# Changes at a Nanobody Interface with an AbrB/MazE/SpoVT Family DNA-Binding Domain

The target is the AbrB/MazE/SpoVT family DNA-binding domain-containing protein from Caldiarchaeum subterraneum: MKVFLRLESEIPPTLTKYGKIRLPPAVIPLLAGKGKTIEVTYAGDKHSLKLDRYGRATLPSSIAAQSRGKAKLVIEMRDGEVTLGFQ

The starting binder is a nanobody, numbered here sequentially along the chain rather than by an antibody scheme: QVQLVETGGGLVQAGGSLRLSCVASGGTSGLKVRGWFRQAPGKERDFVAGIALKPKIEYYQDSVKGRFTISRDNAKNTVYLQMNSLKPEDTAVYYCKASSSYNFLDPNSPGVWGRGTLVTVSS

Predicted structure:
Amino acid sequence: MKVFLRLESEIPPTLTKYGKIRLPPAVIPLLAGKGKTIEVTYAGDKHSLKLDRYGRATLPSSIAAQSRGKAKLVIEMRDGEVTLGFQ
Amino acid sequence: QVQLVETGGGLVQAGGSLRLSCVASGGTSGLKVRGWFRQAPGKERDFVAGIALKPKIEYYQDSVKGRFTISRDNAKNTVYLQMNSLKPEDTAVYYCKASSSYNFLDPNSPGVWGRGTLVTVSS
């Protein structure tokens, strides 16, 4: 069975200040399994992000900058691929 | 106790639409995930769609993604399943589930179930 997941949240202050996002515990097993790394696609490019023990990851600064003026962080998973975007 | 009541099932032609509702009553504190499952005759109960809040997370079985939309009205303690572009293979009894568990995608995981509502899609 294949499952599509879409997570929406407000742009967190830690993203604008430090480039950090935090994944809810509920989605970490679906996105990373037992690993501490997620592979995300942003604007067609793949990035490997390491998660700390609290489920936080630091985005590349060029990606974090794209959150300026946006309302939402969006993460989608389909067919095992994870995409990150801002809306 | 927590009770879930599904409504909105019925008979519809292929290509048609239905909207299912699941109204929860009782102490629903801690039941942070809601979802829909379906069971066709002779088949196992399968996951269809789910929704969690804070943050908002939507889940869809791949075969219904783009056709079905799950939504929630917290003031009414109600979850909806908008089903568009219905196909005969969508024919099933649709069950609402509420859970505190993140493995709610598994029909065997703990949760509260509704009684089900029959959806029949004719060709």

Every structure and every outcome described below was computed; none was measured in an assay.

1. The first trial placed methionine in place of Arg34, in the binder's first binding loop (CDR1). The starting design served as the template, the best design so far, to which each variant was compared. Arg34 had no lasting contact with the target. Given methionine at this position, the variant was expected to fall short of the template in binding the target, by a plain margin. No reliable placement of Met34 emerged. The change removed a positive charge, but the contacts do not explain the loss. Arg34 was kept.

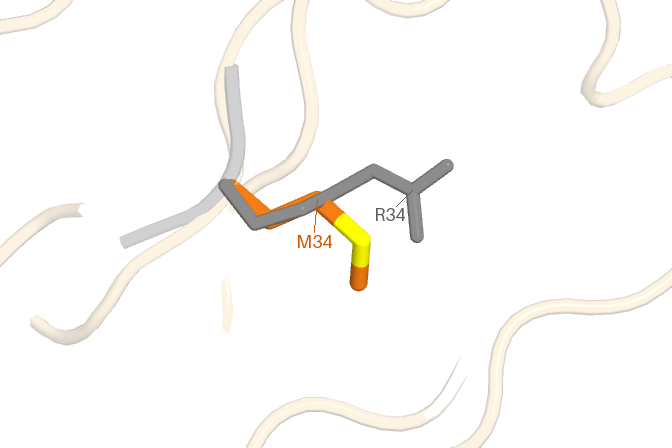
Methionine (orange) in place of Arg34 (gray), laid onto the earlier design's pose; no residue of the target, which would be blue, is close enough to be drawn. Throughout, dashed lines are the polar contacts of just the one model drawn; the text goes by what most predictions agree on, which may be fewer bonds.

2. The next replacement was serine in place of Lys56, in the second binding loop (CDR2). The backbone of Lys56 hydrogen-bonded to the backbone of the target's Glu8, on an exposed strand. The predicted binding outcome for serine, with the template as the point of comparison, was a large loss. The model gave no dependable position for Ser56, so the fate of the backbone bond is unknown. One possible reason is the loss of a positive charge near the acidic Glu8, although no direct contact between the two side chains was seen. Lys56 stayed.

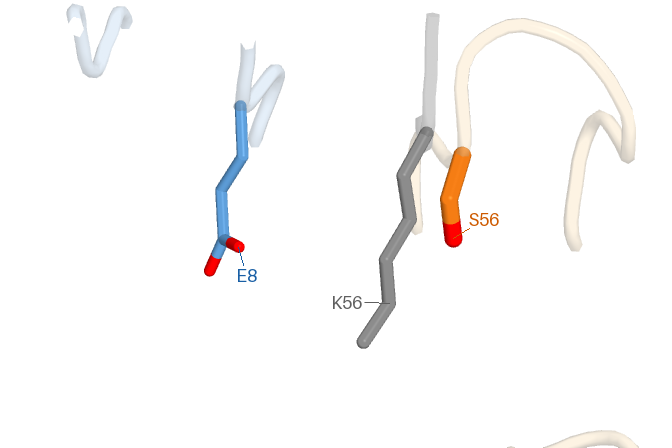
Serine in place of Lys56, laid onto the earlier design's pose, with the target's Glu8.

3. This trial put leucine in place of Ile57, a CDR2 residue whose side chain rested against the target's Leu5 and Leu7. In the computed comparison, leucine seemed not to matter for binding. Leu57 kept both contacts and added one with the target's Val27, while the binder's Leu105 gained contact with the target's Leu30. Leucine and isoleucine are similar in size and both nonpolar, which probably explains why the exchange was tolerated. The extra contacts brought no predicted advantage, and the template kept Ile57.

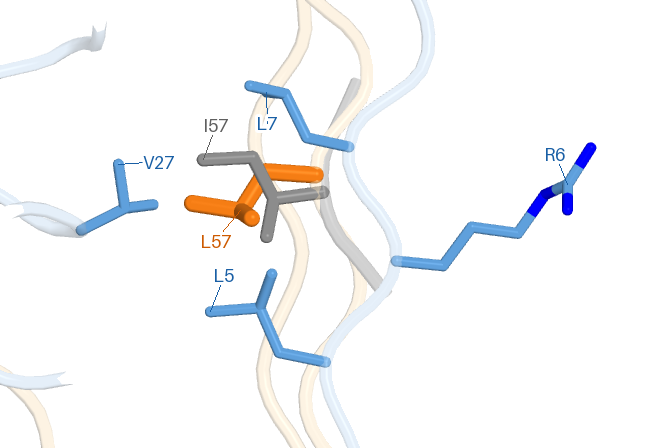
Leucine in place of Ile57, with the target's Leu5, Arg6, Leu7 and Val27.

4. Lysine was then tried in place of Tyr59, also in CDR2. The tyrosine ring lay against the target's Val3 and Leu5. Given lysine there, the variant was expected to fall far short of the template in binding the target. Lys59 could not be placed with confidence. The likely reason is that a charged, flexible chain is a poor substitute for an aromatic ring beside nonpolar side chains. Tyr59 remained.

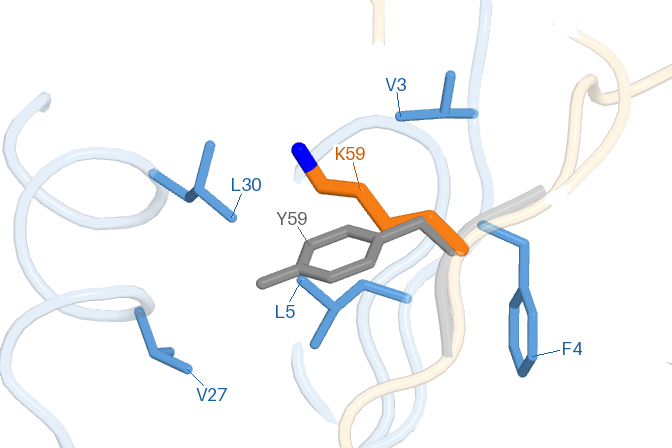
Lysine in place of Tyr59, with the target's Val3, Phe4, Leu5, Val27 and Leu30.

5. The fifth trial used isoleucine in place of Glu58, in the middle of CDR2. The backbone of Glu58 hydrogen-bonded to the backbone of the target's Arg6, and its side chain had no recorded contact. The predicted binding outcome for isoleucine, with the template as the point of comparison, was a large gain. The backbone bond to Arg6 persisted. Elsewhere, the binder's Ile57 reached the target's Pro24, Tyr102 reached Pro25, and the side chain of Asp62 formed a hydrogen bond to the backbone of Phe4. A nonpolar side chain may suit this position better than a charged one, even though giving up a negative charge near Arg6 might have been expected to cost something. Ile58 was carried forward into the new template.

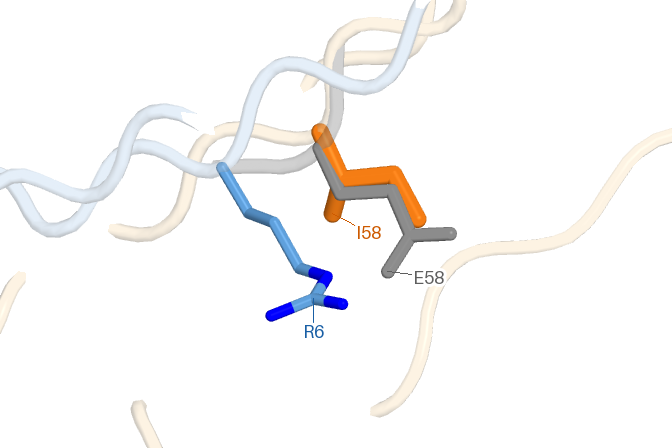
Isoleucine in place of Glu58, with the target's Arg6.

6. Serine next took the place of Leu105, in the third binding loop (CDR3). Leu105 made nonpolar contact with the target's Val3 and Leu30. In the model, serine seemed to hurt binding badly. The position of Ser105 was not resolved with confidence. Serine is small and polar, so it probably could not replace the nonpolar surface that leucine offered to Val3 and Leu30. Leu105 was retained.

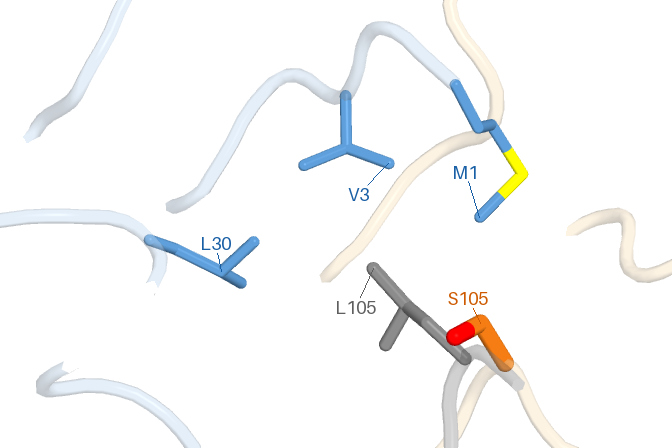
Serine in place of Leu105, with the target's Met1, Val3 and Leu30.

7. This trial introduced glutamate in place of Pro55, at the start of the CDR2 stretch that lines the target. Pro55 sat against the target's Leu7, Ser9 and Pro24. Given glutamate, the variant was expected to fall far short of the template in binding the target. Glu55 held no lasting contact with the target. The backbone bond between the binder's Lys56 and the target's Glu8 was also lost, as was the contact between Leu105 and Leu30. A charged side chain is probably a poor match for the nonpolar Leu7 and Pro24. Pro55 stayed in the template.

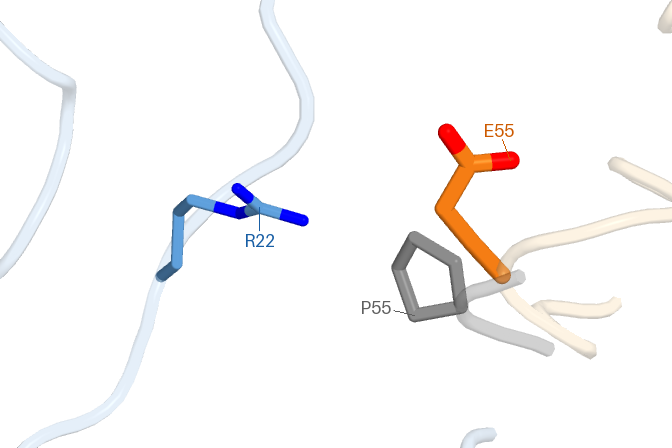
Glutamate in place of Pro55, with the old binder laid onto the new pose and the target's Arg22 shown.

8. Leucine was placed at position 58, replacing the Ile58 introduced earlier. The backbone of Ile58 bonded to that of the target's Arg6. The predicted binding outcome for leucine, with the template as the point of comparison, was a wash. The backbone bond was unchanged. Both side chains are nonpolar and similar in size, which would account for the result. Ile58 remained.

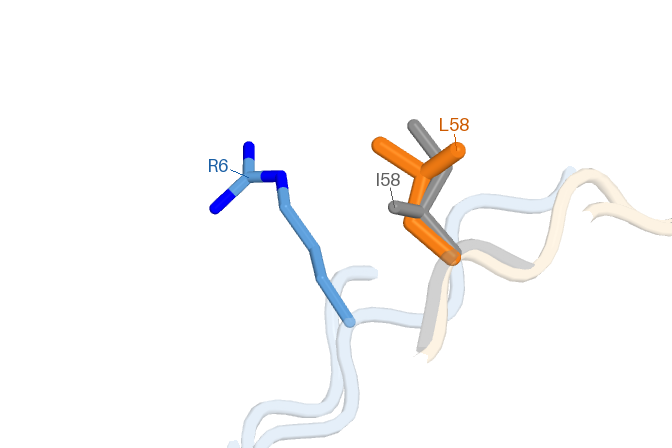
Leucine in place of Ile58, with the target's Arg6.

9. Arginine was the next replacement for Pro55, which still lay against the target's Leu7, Ser9 and Pro24. In the computed comparison, arginine seemed to hurt binding severely. The model found no trustworthy position for Arg55. Glutamate had also failed here, so the sign of the charge does not appear to be the deciding factor; both replacements gave up proline's compact nonpolar surface. Pro55 was kept.

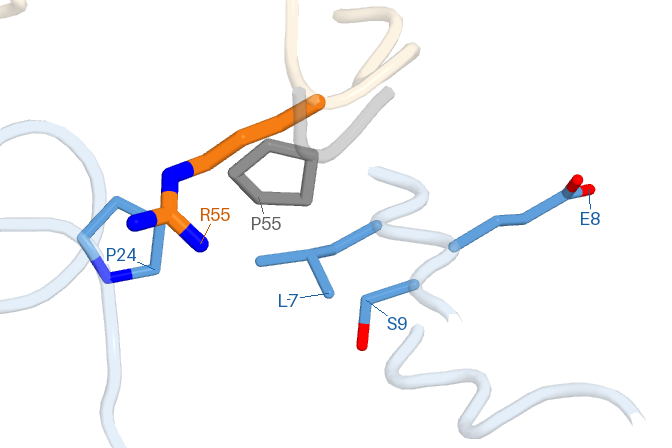
Arginine in place of Pro55, laid onto the earlier design's pose, with the target's Leu7, Glu8, Ser9 and Pro24.

10. Aspartate was tried in place of Ile57, which by now touched four nonpolar target residues: Leu5, Leu7, Pro24 and Val27. Given aspartate, the variant was expected to fall far short of the template in binding the target. Asp57 had no confident placement. A short, negatively charged side chain is an unlikely partner for such greasy surroundings, whereas the earlier leucine had been tolerated. Ile57 stayed.

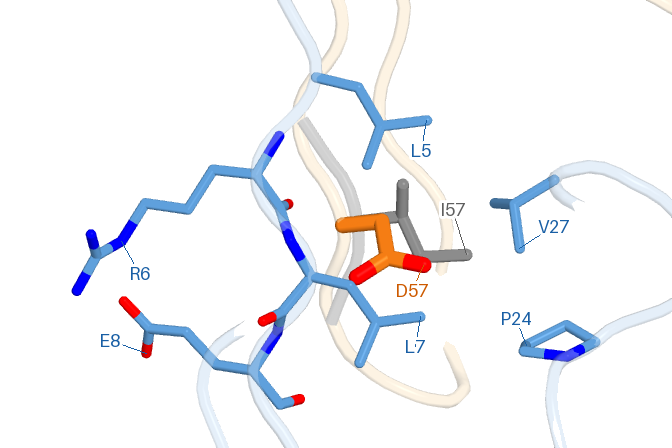
Aspartate in place of Ile57, laid onto the earlier design's pose, with the target's Leu5, Arg6, Leu7, Glu8, Pro24 and Val27.

11. Threonine was then put in place of Pro55, with its contacts to the target's Leu7, Ser9 and Pro24. The predicted binding outcome for threonine, with the template as the point of comparison, was a large loss. Its position at the interface remained uncertain. Threonine is uncharged and not much different from proline in size, so charge or bulk alone cannot explain the failures at this position. Its polar hydroxyl may be unwelcome beside Leu7 and Pro24. Pro55 remained.

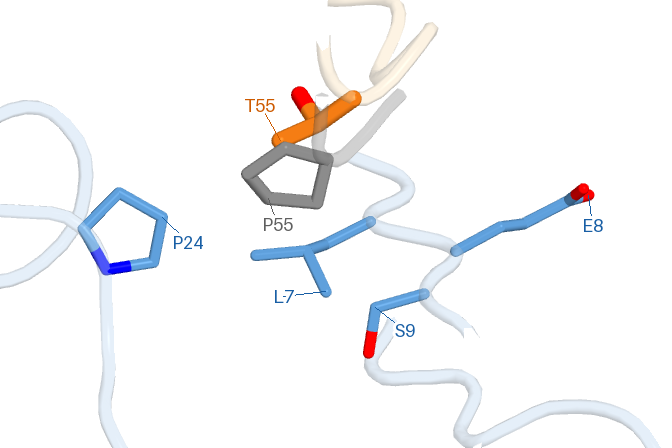
Threonine in place of Pro55, laid onto the earlier design's pose, with the target's Leu7, Glu8, Ser9 and Pro24.

12. Glutamine replaced Ile58, whose backbone bonded to that of the target's Arg6. In the model, glutamine seemed to hurt binding greatly. The bond to Arg6 survived, but the side-chain hydrogen bond from the binder's Asp62 to the backbone of Phe4 disappeared, as did the contact between Leu105 and Val3. Glutamine is polar but uncharged, which suggests that position 58 disfavors polarity as well as charge. Ile58 was retained.

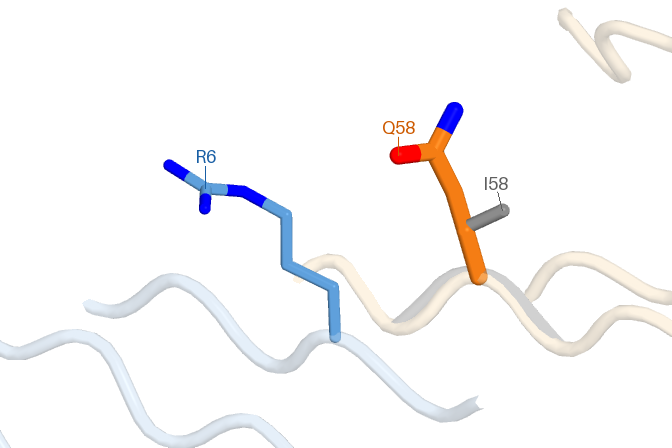
Glutamine in place of Ile58, with the target's Arg6.

13. Asparagine was tried in place of Tyr59, whose ring now lay against the target's Val3, Leu5 and Leu30. Given asparagine, the variant was expected to fall far short of the template in binding the target. No firm placement of Asn59 was obtained. Like lysine before it, asparagine lacks an aromatic ring, and its small polar side chain offers little nonpolar surface to these three residues. Tyr59 stayed.

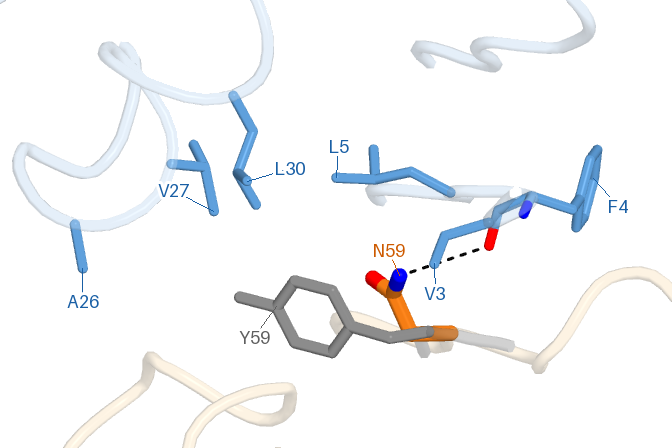
Asparagine in place of Tyr59, with the target's Val3, Phe4, Leu5, Ala26, Val27 and Leu30.

14. Threonine took the place of Ile58, again at the backbone bond to the target's Arg6. The predicted binding outcome for threonine, with the template as the point of comparison, was a large loss. The Arg6 bond held, while the hydrogen bond from Asp62 to the backbone of Phe4 was lost, as it had been with glutamine. Threonine resembles isoleucine in its branched shape but carries a hydroxyl group, so polarity is again the likelier problem. Ile58 was kept.

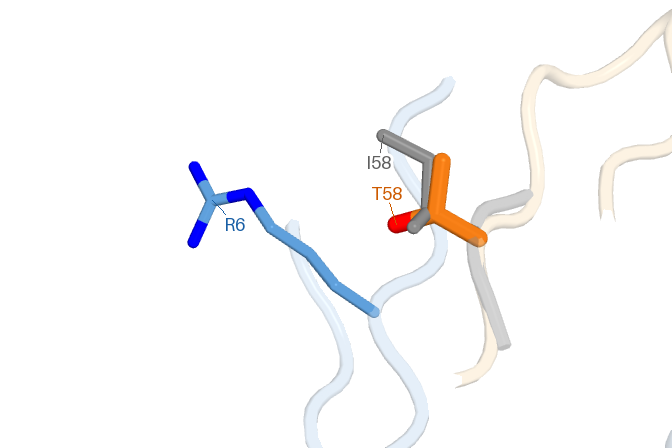
Threonine in place of Ile58, with the target's Arg6.

15. Tyrosine was placed at position 57 instead of Ile57, which touched the target's Leu5, Leu7, Pro24 and Val27. In the computed comparison, tyrosine seemed to hurt binding badly. Tyr57 was not placed reliably. Tyrosine can make nonpolar contacts, but it is much larger than isoleucine and carries a hydroxyl group; the space between these four residues may not accommodate it. Ile57 remained.

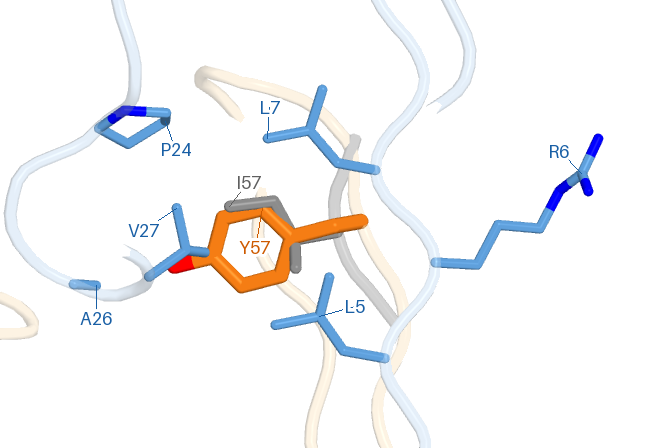
Tyrosine in place of Ile57, laid onto the earlier design's pose, with the target's Leu5, Arg6, Leu7, Pro24, Ala26 and Val27.

16. Asparagine was tried in place of Lys56, whose backbone bonded to that of the target's Glu8. Given asparagine, the variant was expected to fall far short of the template in binding the target. The model reached no settled position for Asn56. As with serine, a neutral side chain had replaced a positive one near Glu8, so the same tentative charge argument applies. Lys56 was retained.

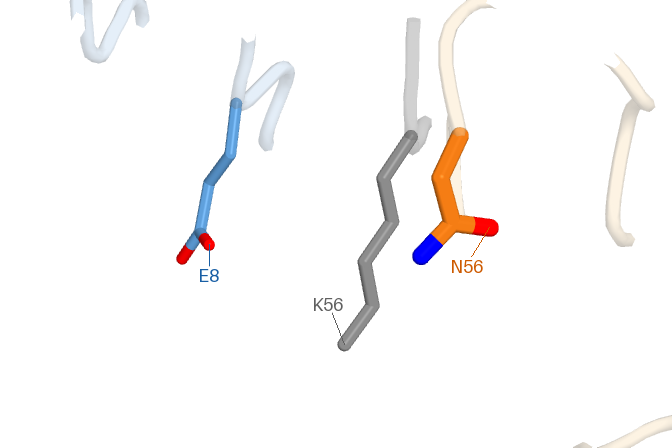
Asparagine in place of Lys56, with the target's Glu8.

17. This trial set valine in place of Tyr102, in CDR3, where the tyrosine touched the target's Pro25 and Ala26. The predicted binding outcome for valine, with the template as the point of comparison, was a plain gain. Val102 touched the same two residues, so the contacts alone do not explain the improvement. A smaller, wholly nonpolar side chain may simply suit Pro25 and Ala26 better. Val102 was carried forward alongside Ile58.

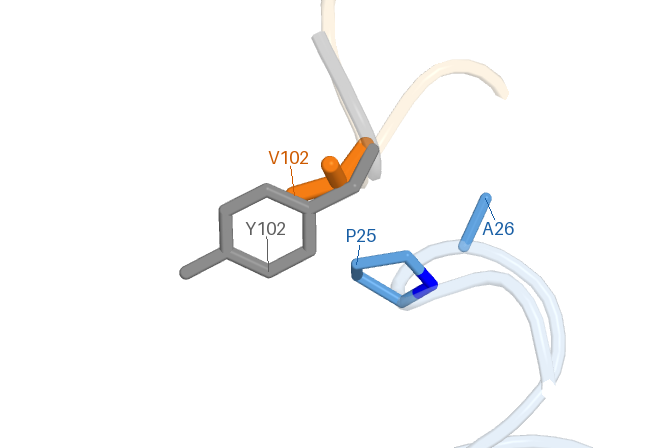
Valine in place of Tyr102, with the target's Pro25 and Ala26.

18. Threonine was tested once more in place of Pro55, this time with Val102 in the template. Pro55 still contacted the target's Leu7, Ser9 and Pro24. In the model, threonine again seemed to hurt binding badly. Thr55 had no dependable placement. The change at position 102 had evidently not made a polar side chain acceptable here. Pro55 stayed.

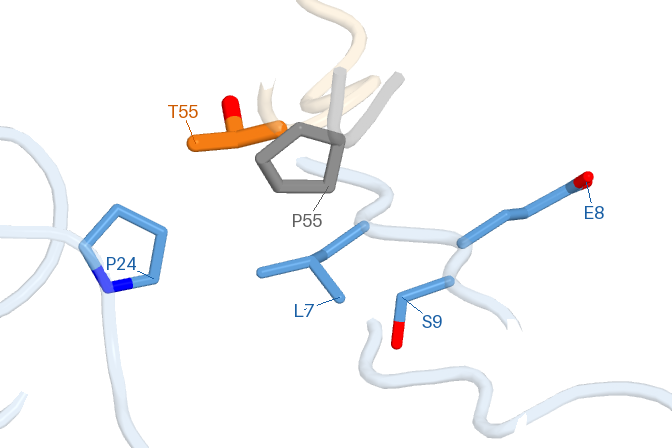
Threonine in place of Pro55 in the template carrying Val102, with the target's Leu7, Glu8, Ser9 and Pro24.

The best design overall was therefore the starting nanobody with isoleucine in place of Glu58 and valine in place of Tyr102, and it was predicted to be far better than the start: QVQLVETGGGLVQAGGSLRLSCVASGGTSGLKVRGWFRQAPGKERDFVAGIALKPKIIYYQDSVKGRFTISRDNAKNTVYLQMNSLKPEDTAVYYCKASSSVNFLDPNSPGVWGRGTLVTVSS

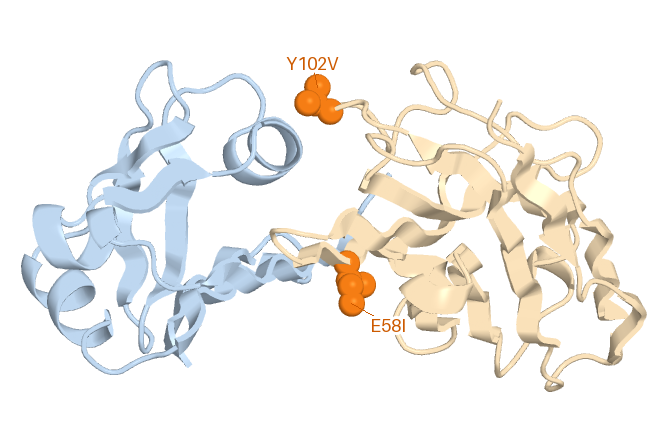
The whole final complex, with the target in pale blue, the binder in pale orange, and the side chains that differ from the start, at positions 58 and 102, as orange spheres.

What this target wants from a binder, so far as the predictions show, is a CDR2 segment running alongside its exposed strand from Lys2 to Glu8. Binder residues 56, 58, 60 and 62 form backbone hydrogen bonds with the target's Glu8, Arg6, Phe4 and Lys2. Between them, the side chains of residues 55, 57 and 59 meet a nonpolar surface that includes Leu7, Leu5 and Val3.

The predictions favor proline at position 55, where glutamate, arginine and threonine all failed. At position 57 they favor a mid-sized nonpolar side chain: isoleucine and leucine were equivalent, while aspartate and tyrosine were not accepted. Position 59 favored tyrosine over lysine and asparagine, though no other aromatic residue was tried. At position 58, isoleucine and leucine did equally well, and glutamate, glutamine and threonine did worse. The Arg6 backbone bond was present with all five, so keeping that bond is not enough by itself. Lysine was favored at position 56 over serine and asparagine, perhaps for its charge.

In CDR3, the predictions favor leucine over serine at position 105, against Val3 and Leu30, and valine over tyrosine at position 102, against Pro25 and Ala26. Arg34 is best left alone, for reasons the contacts do not reveal. The main thing to avoid is a polar or charged side chain facing the nonpolar patch. The framework contacts, including those of Phe47 and Gln61 with Met1, were never varied, so their importance remains open.